# A minibinder against a Streptomyces polyketide cyclase

The target was a polyketide cyclase from Streptomyces. Its site spanned helices, β-strands and neighboring loops, forming a largely nonpolar surface with a few charged side chains.

Target sequence: MNVDAIVAPAFRVHAAPPDGGDGSGIHGAEGLVEWIGQLRSVIPDLRFTVEVGPVVNGRYASARWTATGTYAGGFPGAKAAPGTVVTWTGTDTLRMEHGRFVEYWVNADTLSLLTQLRAL

The starting design was a minibinder of 64 residues that met this surface mainly through its third helix.

Starting sequence: MKSPLEVAEEIIRKYMPDLSEEEVKEYADLIRRTYEENGGEAPPEQIAEFLLIKRLFEIPIKKQ

Folding the sequences together gives this model.
């Protein structure tokens, strides 16, 4: 899959990391791929179901989703055993210009995920 | 003039050439339904590209 064809060079991701940081260091296709890879390293069978939307208007797309997967271990401070199934929800909002995404906001129920991982 | 479904299938095949025919049908149907639910105003390309973002989380990515 060619990520450069769907995100612009100036692409930015706004995601609240579980430790309360602002996630502002996620830029471009490379930042997106790295961020995704970090999540997949701990939940390698991650799957999403779009529950609401996407609602789209030519500049923005937004959708509520449910994520599910099996914890493989490796999340710092987590006490949940590998093999624990996790399910949580969130909302993506994407801004598009000239046929490519330029900005991506993720708001996820991180408290629910951390509770299931016993990482609070 | 291409239909929303034809546009969706073209986009899916372009960006995810490794999908099975069953997976292509599933994504194309979701795009068609989403287009209808949005009142036919949103370009099917935008719907498809949003779904591609979520798909990135579900496959290994080689660009690192």
């Amino acid at each position: 899959m060619n990520v450069d064809a769907i995100v612009a060079p100036a692409f930015r991701v706004h995601a609240a990391p579980p430790d309360g940081g602002d996630g502002s260091g996620i830029h471009g296709a490379e930042g997106l791929v790295e961020w995704i890879g970090q999540l997949r390293s701990v939940i390698p069978d991650l799957r999403f179901t779009v529950e609401v939307g996407p609602v789209v208007n030519g500049r923005y797309a937004s959708a509520r989703w449910t994520a599910t997967g099996t914890y493989a271990g490796g999340f710092p401070g987590a006490k949940a055993a590998p093999g624990t199934v996790v399910t949580w929800t969130g909302t993506d909002t994407l801004r598009m210009e000239h046929g490519r995404f330029v900005e991506y906001w993720v708001n996820a129920d991180t408290l629910s995920l951390l509770t299931q991982l016993r990482a609070l | 003039m291409k239909s929303p479904l034809e546009v969706a299938e073209e986009i899916i095949r372009k960006y995810m050439p490794d999908l099975s025919e069953e997976e292509v049908k599933e994504y194309a149907d979701l795009i068609r339904r989403t287009y209808e639910e949005n009142g036919g105003e949103a370009p099917p390309e935008q719907i498809a590209e949003f779904l591609l973002i979520k798909r990135l989380f579900e496959i290994p990515i080689k660009k690192q």

All structures and binding outcomes described here came from computational prediction, and none was measured. A script chose the mutations, and each candidate was built on and compared with the working design, the best one up to that point. Mutations always refer to the binder.

## The second helix and the end of the third

The first candidate carried N38→Y + L51→I. Binder N38, in the second helix, had only grazed target P54, and L51, in the third, had been similarly marginal against target V50. The predicted effect was strongly negative, and no reliable bound arrangement emerged. A bulky tyrosine may have crowded the interface, or the β-branched isoleucine may have disturbed its helix, but the two could not be separated.

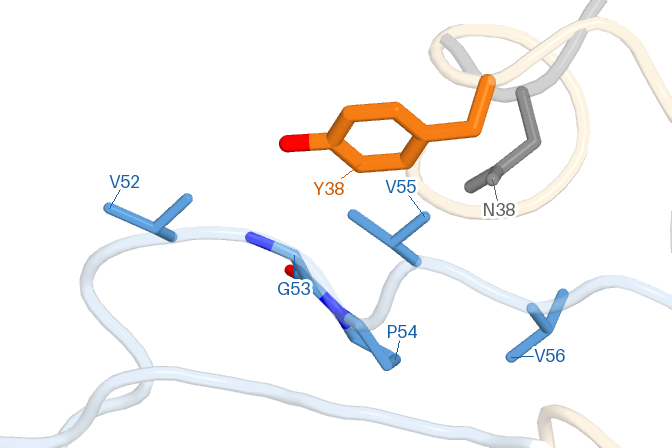
N38→Y laid onto the earlier pose near target G53, P54 and V55, with the old side chain gray, the new one orange and target residues blue. In every panel, a dashed line is a polar contact in that particular model; some don't hold up in repeat predictions, and the text doesn't count them.

Next came N38→D + E58→R. Binder N38 had lain at the fringe of target P54, while E58, ending the third helix, had rested against target R47 and hydrogen-bonded to the backbone of F48. This pair was computed to be unfavorable. The binder could not be placed with confidence, so repulsion between the new arginine and target R47 was only one possible cause.

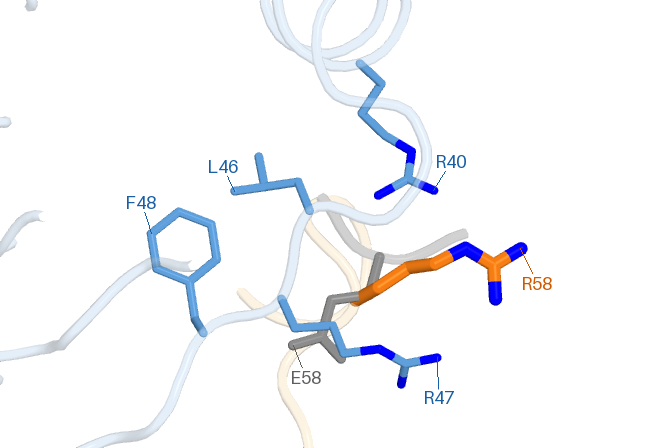
E58→R with target R40, L46, R47 and F48.

E49→Q + E58→Q replaced two glutamates with their amides. Binder E49 had lain against target M96 and F101, and E58 against target R47 and the F48 backbone. The predicted effect was neutral, and the starting design stayed in place. Both glutamines preserved those interactions, Q49 adding a hydrogen bond to the backbone of target G99 and Q58 some packing against target F48. Neither negative charge appeared essential.

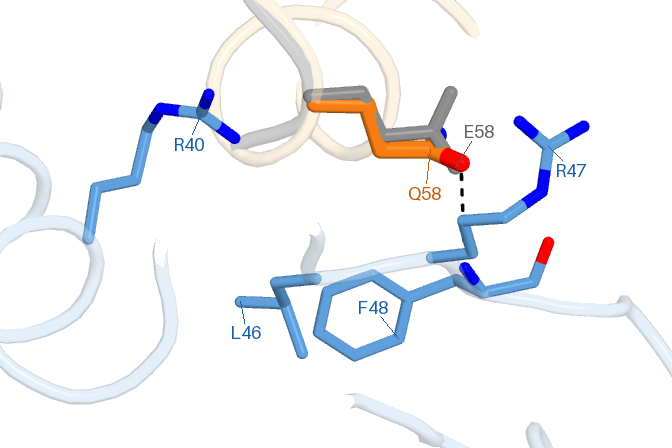
E58→Q with target R40, L46, R47 and F48.

## The target's helices and the binder's tail

In the binder's tail, I61→F + Q64→L altered an isoleucine that had touched target V33 and I36 and a glutamine that had brushed target E30. The computed result was essentially unchanged, and neither mutation was kept. Binder F61 met target G37 instead, while L64 took over target V33 and I36, suggesting that one aliphatic side chain had stood in for another.

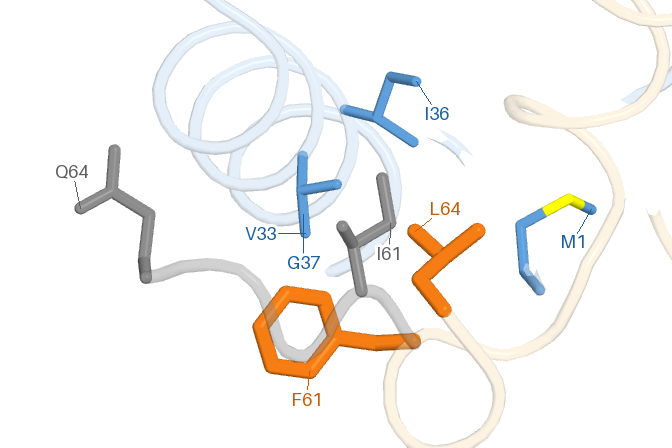
I61→F + Q64→L near target V33, I36 and G37, with the old binder laid onto the new pose.

Another candidate combined A42→V + F57→V. Binder A42, in a loop, had scarcely reached target V56, whereas F57, in the third helix, had sat among target W35, I36, L39, L46 and F48. The combination was computed to be highly unfavorable and gave no dependable pose. Valine probably could not fill the space left by the ring, although the loop mutation may have contributed.

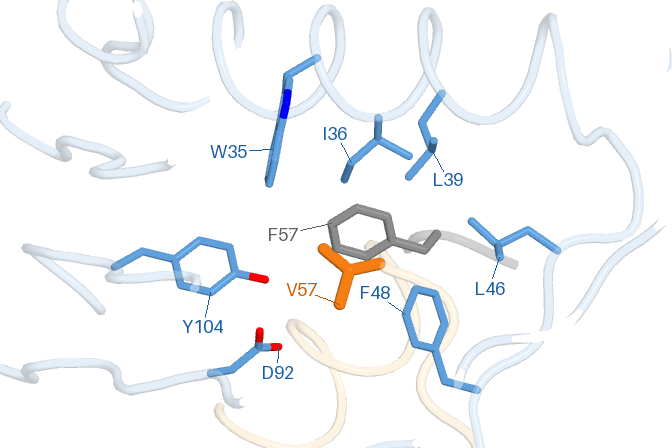
F57→V among target W35, I36, L39, L46 and F48.

## The central pocket and the neighboring strands

In N38→Q + I53→F, the asparagine near target P54 was lengthened, and a third-helix isoleucine touching target F101 and Y104 became aromatic. The predicted effect was positive, and this became the working design. Binder Q38 hydrogen-bonded to the backbone of target P54, while F53 kept the old partners and added target I6, V7, F11 and L94. The longer amide, a fuller nonpolar pocket or both could have accounted for the gain.

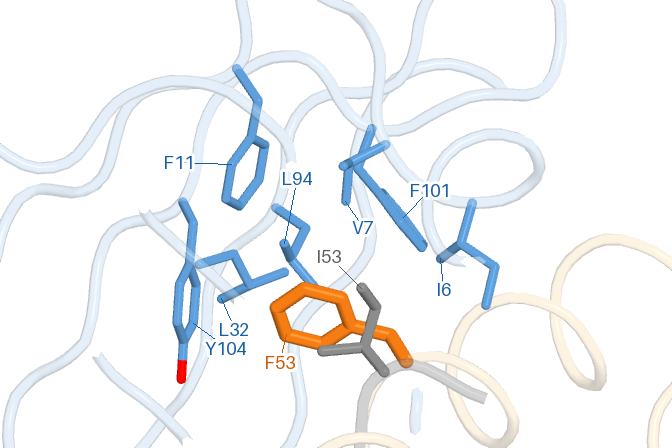
I53→F among target I6, V7, F11, L94, F101 and Y104.

F53→L then removed the ring that had spanned this pocket from target V7 to Y104. Its predicted effect was neutral, so F53 remained. Leucine held target I6, L94, F101 and Y104 but gave up V7 and F11, and binder Q38 gained a hydrogen bond to the target V56 backbone. The pocket apparently did not require an aromatic residue.

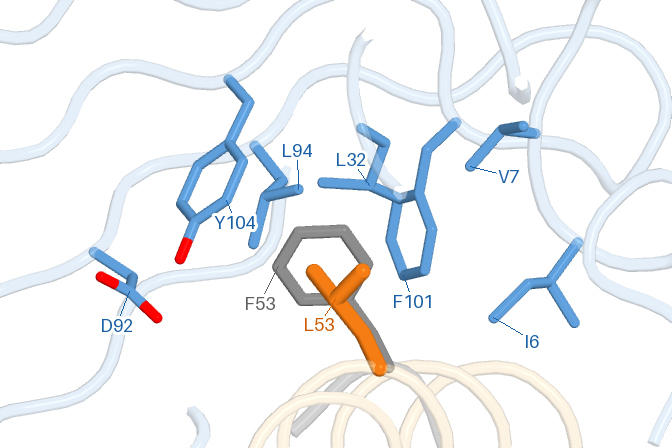
F53→L among target I6, V7, L94, F101 and Y104.

Early in the third helix, Q46→V changed a residue that had contacted target V56, G58 and M96 and hydrogen-bonded to the G58 backbone. It was computed to make little difference and was not adopted. Valine retained target V56 and M96, and binder A42 settled against V56. Nonpolar packing may have offset the lost hydrogen bond.

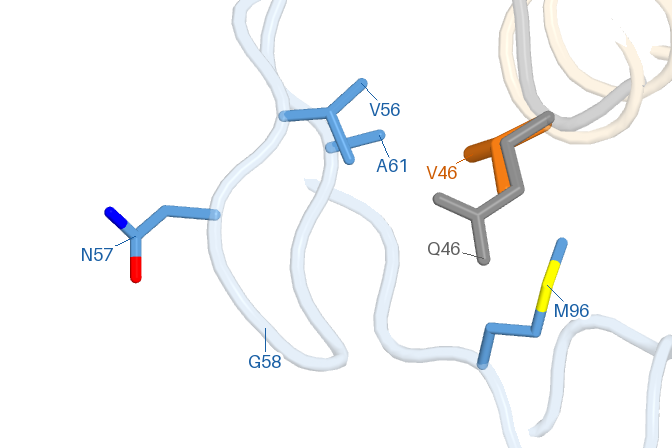
Q46→V beside target V56, G58 and M96.

## The flanks of the central pocket

I61→L exchanged the tail isoleucine lying on target V33 and I36 for its isomer. The mutation was computed to be favorable and entered the working design. Leucine kept both partners and also reached target V3. Its different branching plausibly fitted this nonpolar patch better, at least with the rest of the binder as it then stood.

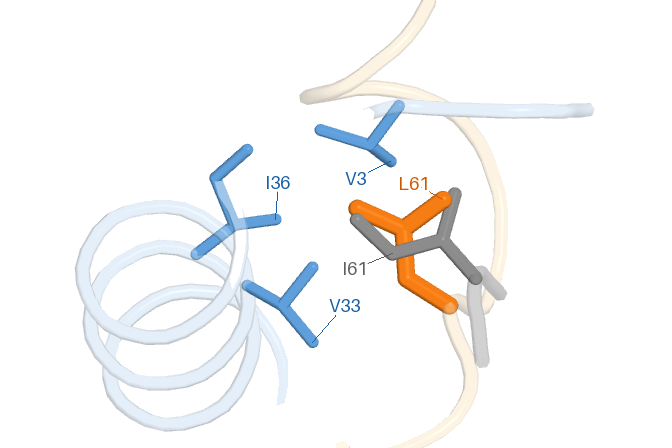
I61→L against target V3, V33 and I36.

Q46→A + I47→S shortened adjacent binder residues. The glutamine had engaged target V56, G58 and M96, and the isoleucine had covered target P54 and V56. Here the predicted effect was negative, and the pair was dropped. Alanine retained only target V56, serine made only glancing contact, and binder Q38 lost its hydrogen bond to target P54. Small side chains probably left too much of this nonpolar surface uncovered.

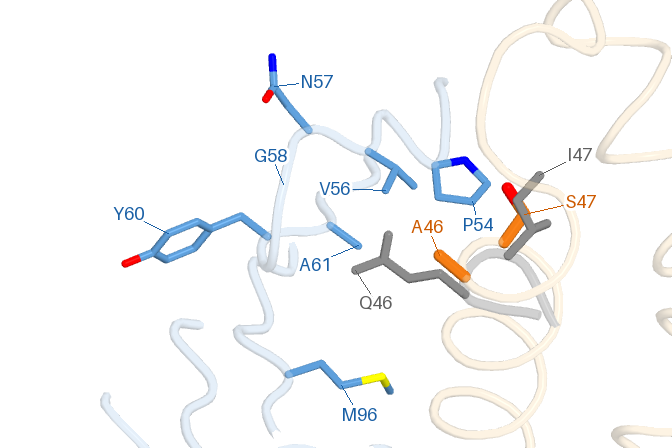
Q46→A + I47→S near target P54, V56, G58 and M96.

With E58→G, the binder shed the side chain that had leaned on target R47 and bonded to the F48 backbone. This was computed to be unfavorable, and E58 stayed. Glycine merely skimmed target R40 and L46, and the backbones of binder residues 58 and 59 no longer hydrogen-bonded to R40. Since glutamine had been tolerated, lost interactions and glycine's flexibility were likelier causes than lost charge.

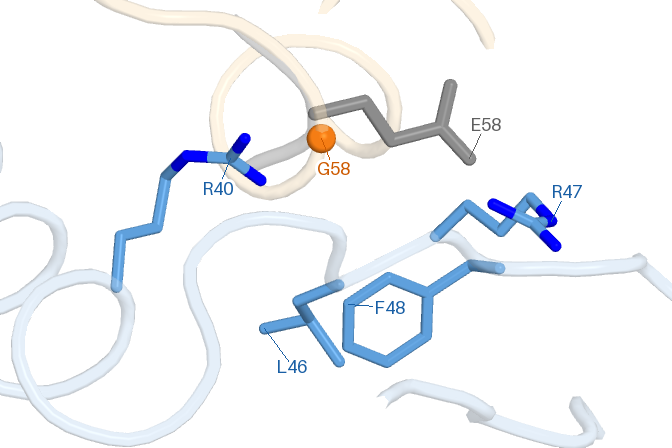
E58→G with target R40, L46, R47 and F48.

Y15→F + L61→E involved a first-helix tyrosine touching target A5 and the tail leucine on target V3, V33 and I36. The predicted effect was negative, leaving the working design as it was. Binder F15 contacted target A5 and I6, but E61 kept only a faint contact with target V33. A carboxylate on a nonpolar patch seemed the likelier cause, though it was not tested alone.

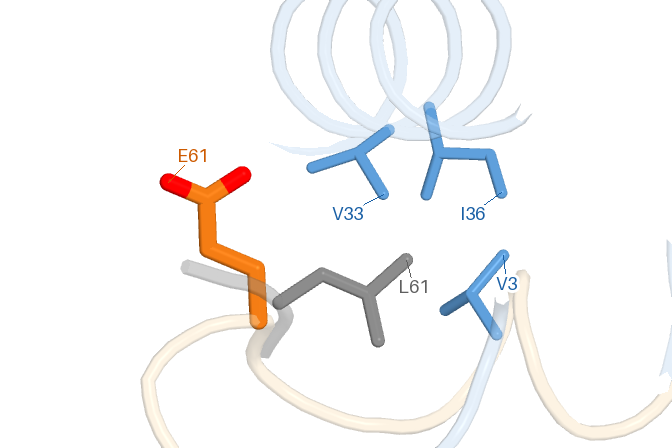
L61→E near target V3, V33 and I36.

## The target's N-terminus and the strand edge

A42→T + L56→I introduced two β-branched residues. Binder A42 had hardly met target V56, and L56, in the third helix, had rested on target M1, V3 and I6. The candidate was computed to be unfavorable and was set aside. Threonine packed against target V56, while isoleucine left target M1 and gained L32 and I36. Binder Q46 also lost its hold on target G58. These mixed changes did not clearly explain the result.

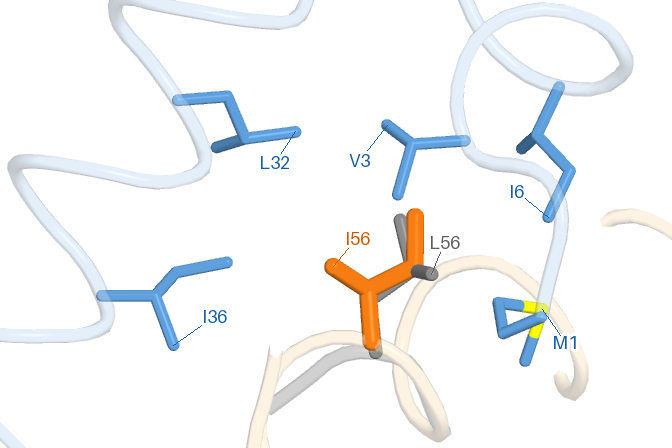
L56→I among target M1, V3, I6, L32 and I36.

T34→Q + L52→I changed a second-helix threonine lying on target P54 and a third-helix leucine at the margin of target M1 and I6. The predicted effect was positive, and both were carried forward. Binder Q34 hydrogen-bonded to the backbone of target G53, and I52 sat against target I6. Binder Q38 gained packing on target V55 and a bond to the V56 backbone, although L61 lost target V3. Closer engagement of the target's backbone may have helped, but neither mutation was isolated.

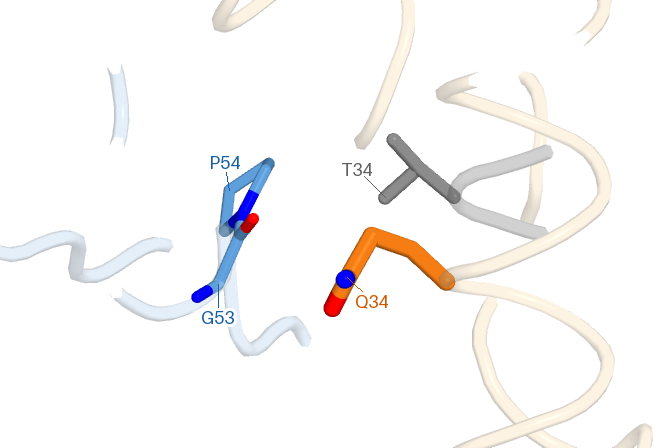
T34→Q beside target G53 and P54.

I47→M + L61→I replaced the isoleucine on target P54 and V56 and reverted the tail leucine on target V33 and I36. The pair was computed to be neutral and was not kept. Methionine touched only target P54, and binder I61 reached target V3, V33 and I36. Binder Q34 and Q46 lost their hydrogen bonds, while K63 gained target A29 and E30. Leucine's earlier advantage may thus have depended on context, or been masked by the accompanying mutation.

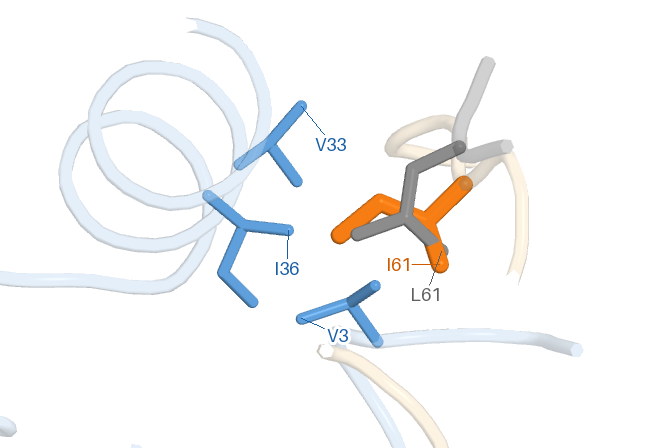
L61→I against target V3, V33 and I36.

In E49→Y + L56→M, the outgoing glutamate had lain on target M96 and F101, and the leucine on target M1, V3 and I6. This candidate was computed to be favorable and became the working design. Binder Y49 added target I6 to the earlier partners, and M56 preserved those of leucine, although Q34 lost its hydrogen bond. A ring plausibly suited the nonpolar surface better than a carboxylate, and flexible methionine may have eased packing, but their shares were unresolved.

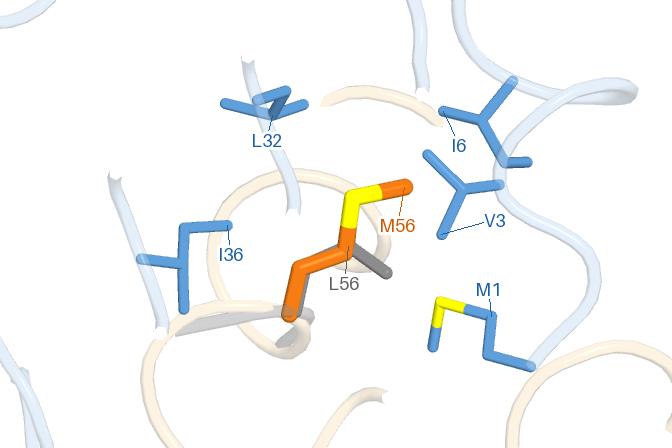
L56→M among target M1, V3, I6, L32 and I36.

## The aspartate in the target's sheet

I52→K + K54→A placed a lysine where isoleucine had touched target M1 and I6, and removed one that had lain against target F48 and W65 and formed a salt bridge with D92. The predicted effect was strongly negative, and both were discarded. Binder K52 still met target M1 and I6, but A54 had no persistent partner, and binder Y15 lost target A5 and I6. Leaving target D92 unpaired in nonpolar surroundings was a likely cause, though the new charge at position 52 could also have mattered.

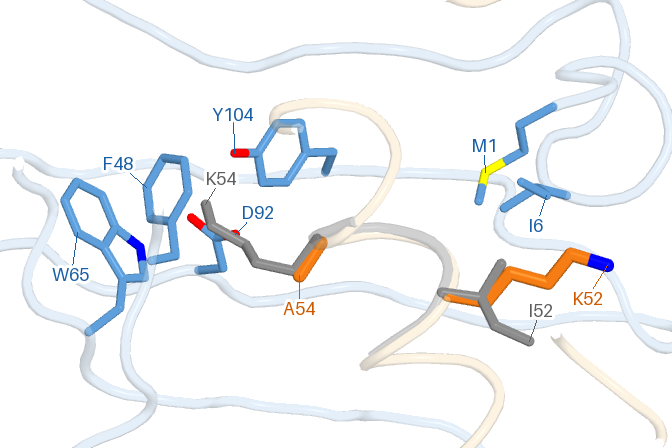
I52→K + K54→A with target M1, I6, F48, W65 and D92.

## The interface as a whole

The best design carried T34→Q + N38→Q + E49→Y + L52→I + I53→F + L56→M + I61→L. It was computed to be far more favorable than the start, with a confidently predicted interface.

Final sequence: MKSPLEVAEEIIRKYMPDLSEEEVKEYADLIRRQYEEQGGEAPPEQIAYFLIFKRMFEIPLKKQ

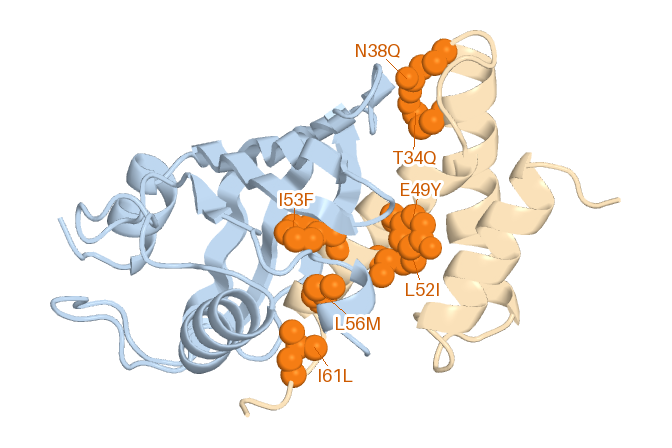
The final complex, with the target pale blue, the binder pale orange and side chains that differ from the start as orange spheres.

The predictions favored a third helix presenting large nonpolar side chains around a lysine, binder K54, paired with target D92. Binder F50, never mutated, lay on the target's sheet, and F57 sat beside target W35 and F48. Position 53 accepted phenylalanine or leucine, and Y49 and M56 were favored together near target I6.

At the edges, the predictions favored an aliphatic residue, notably leucine, at binder position 61, and glutamate or glutamine at 58 to reach the target F48 backbone. Glutamines at binder positions 34 and 38, along target G53 to V56, and isoleucine at 52 each arrived in a favorable pair. Binder position 46 accepted glutamine or valine, and 47 isoleucine or methionine.

Glycine at binder position 58 was disfavored on its own. Paired mutations suggested, less certainly, avoiding smaller residues at 54 or 57, shortening of 46 and 47 together, an acid at 61, arginine at 58, isoleucine at 56, and tyrosine or aspartate at 38.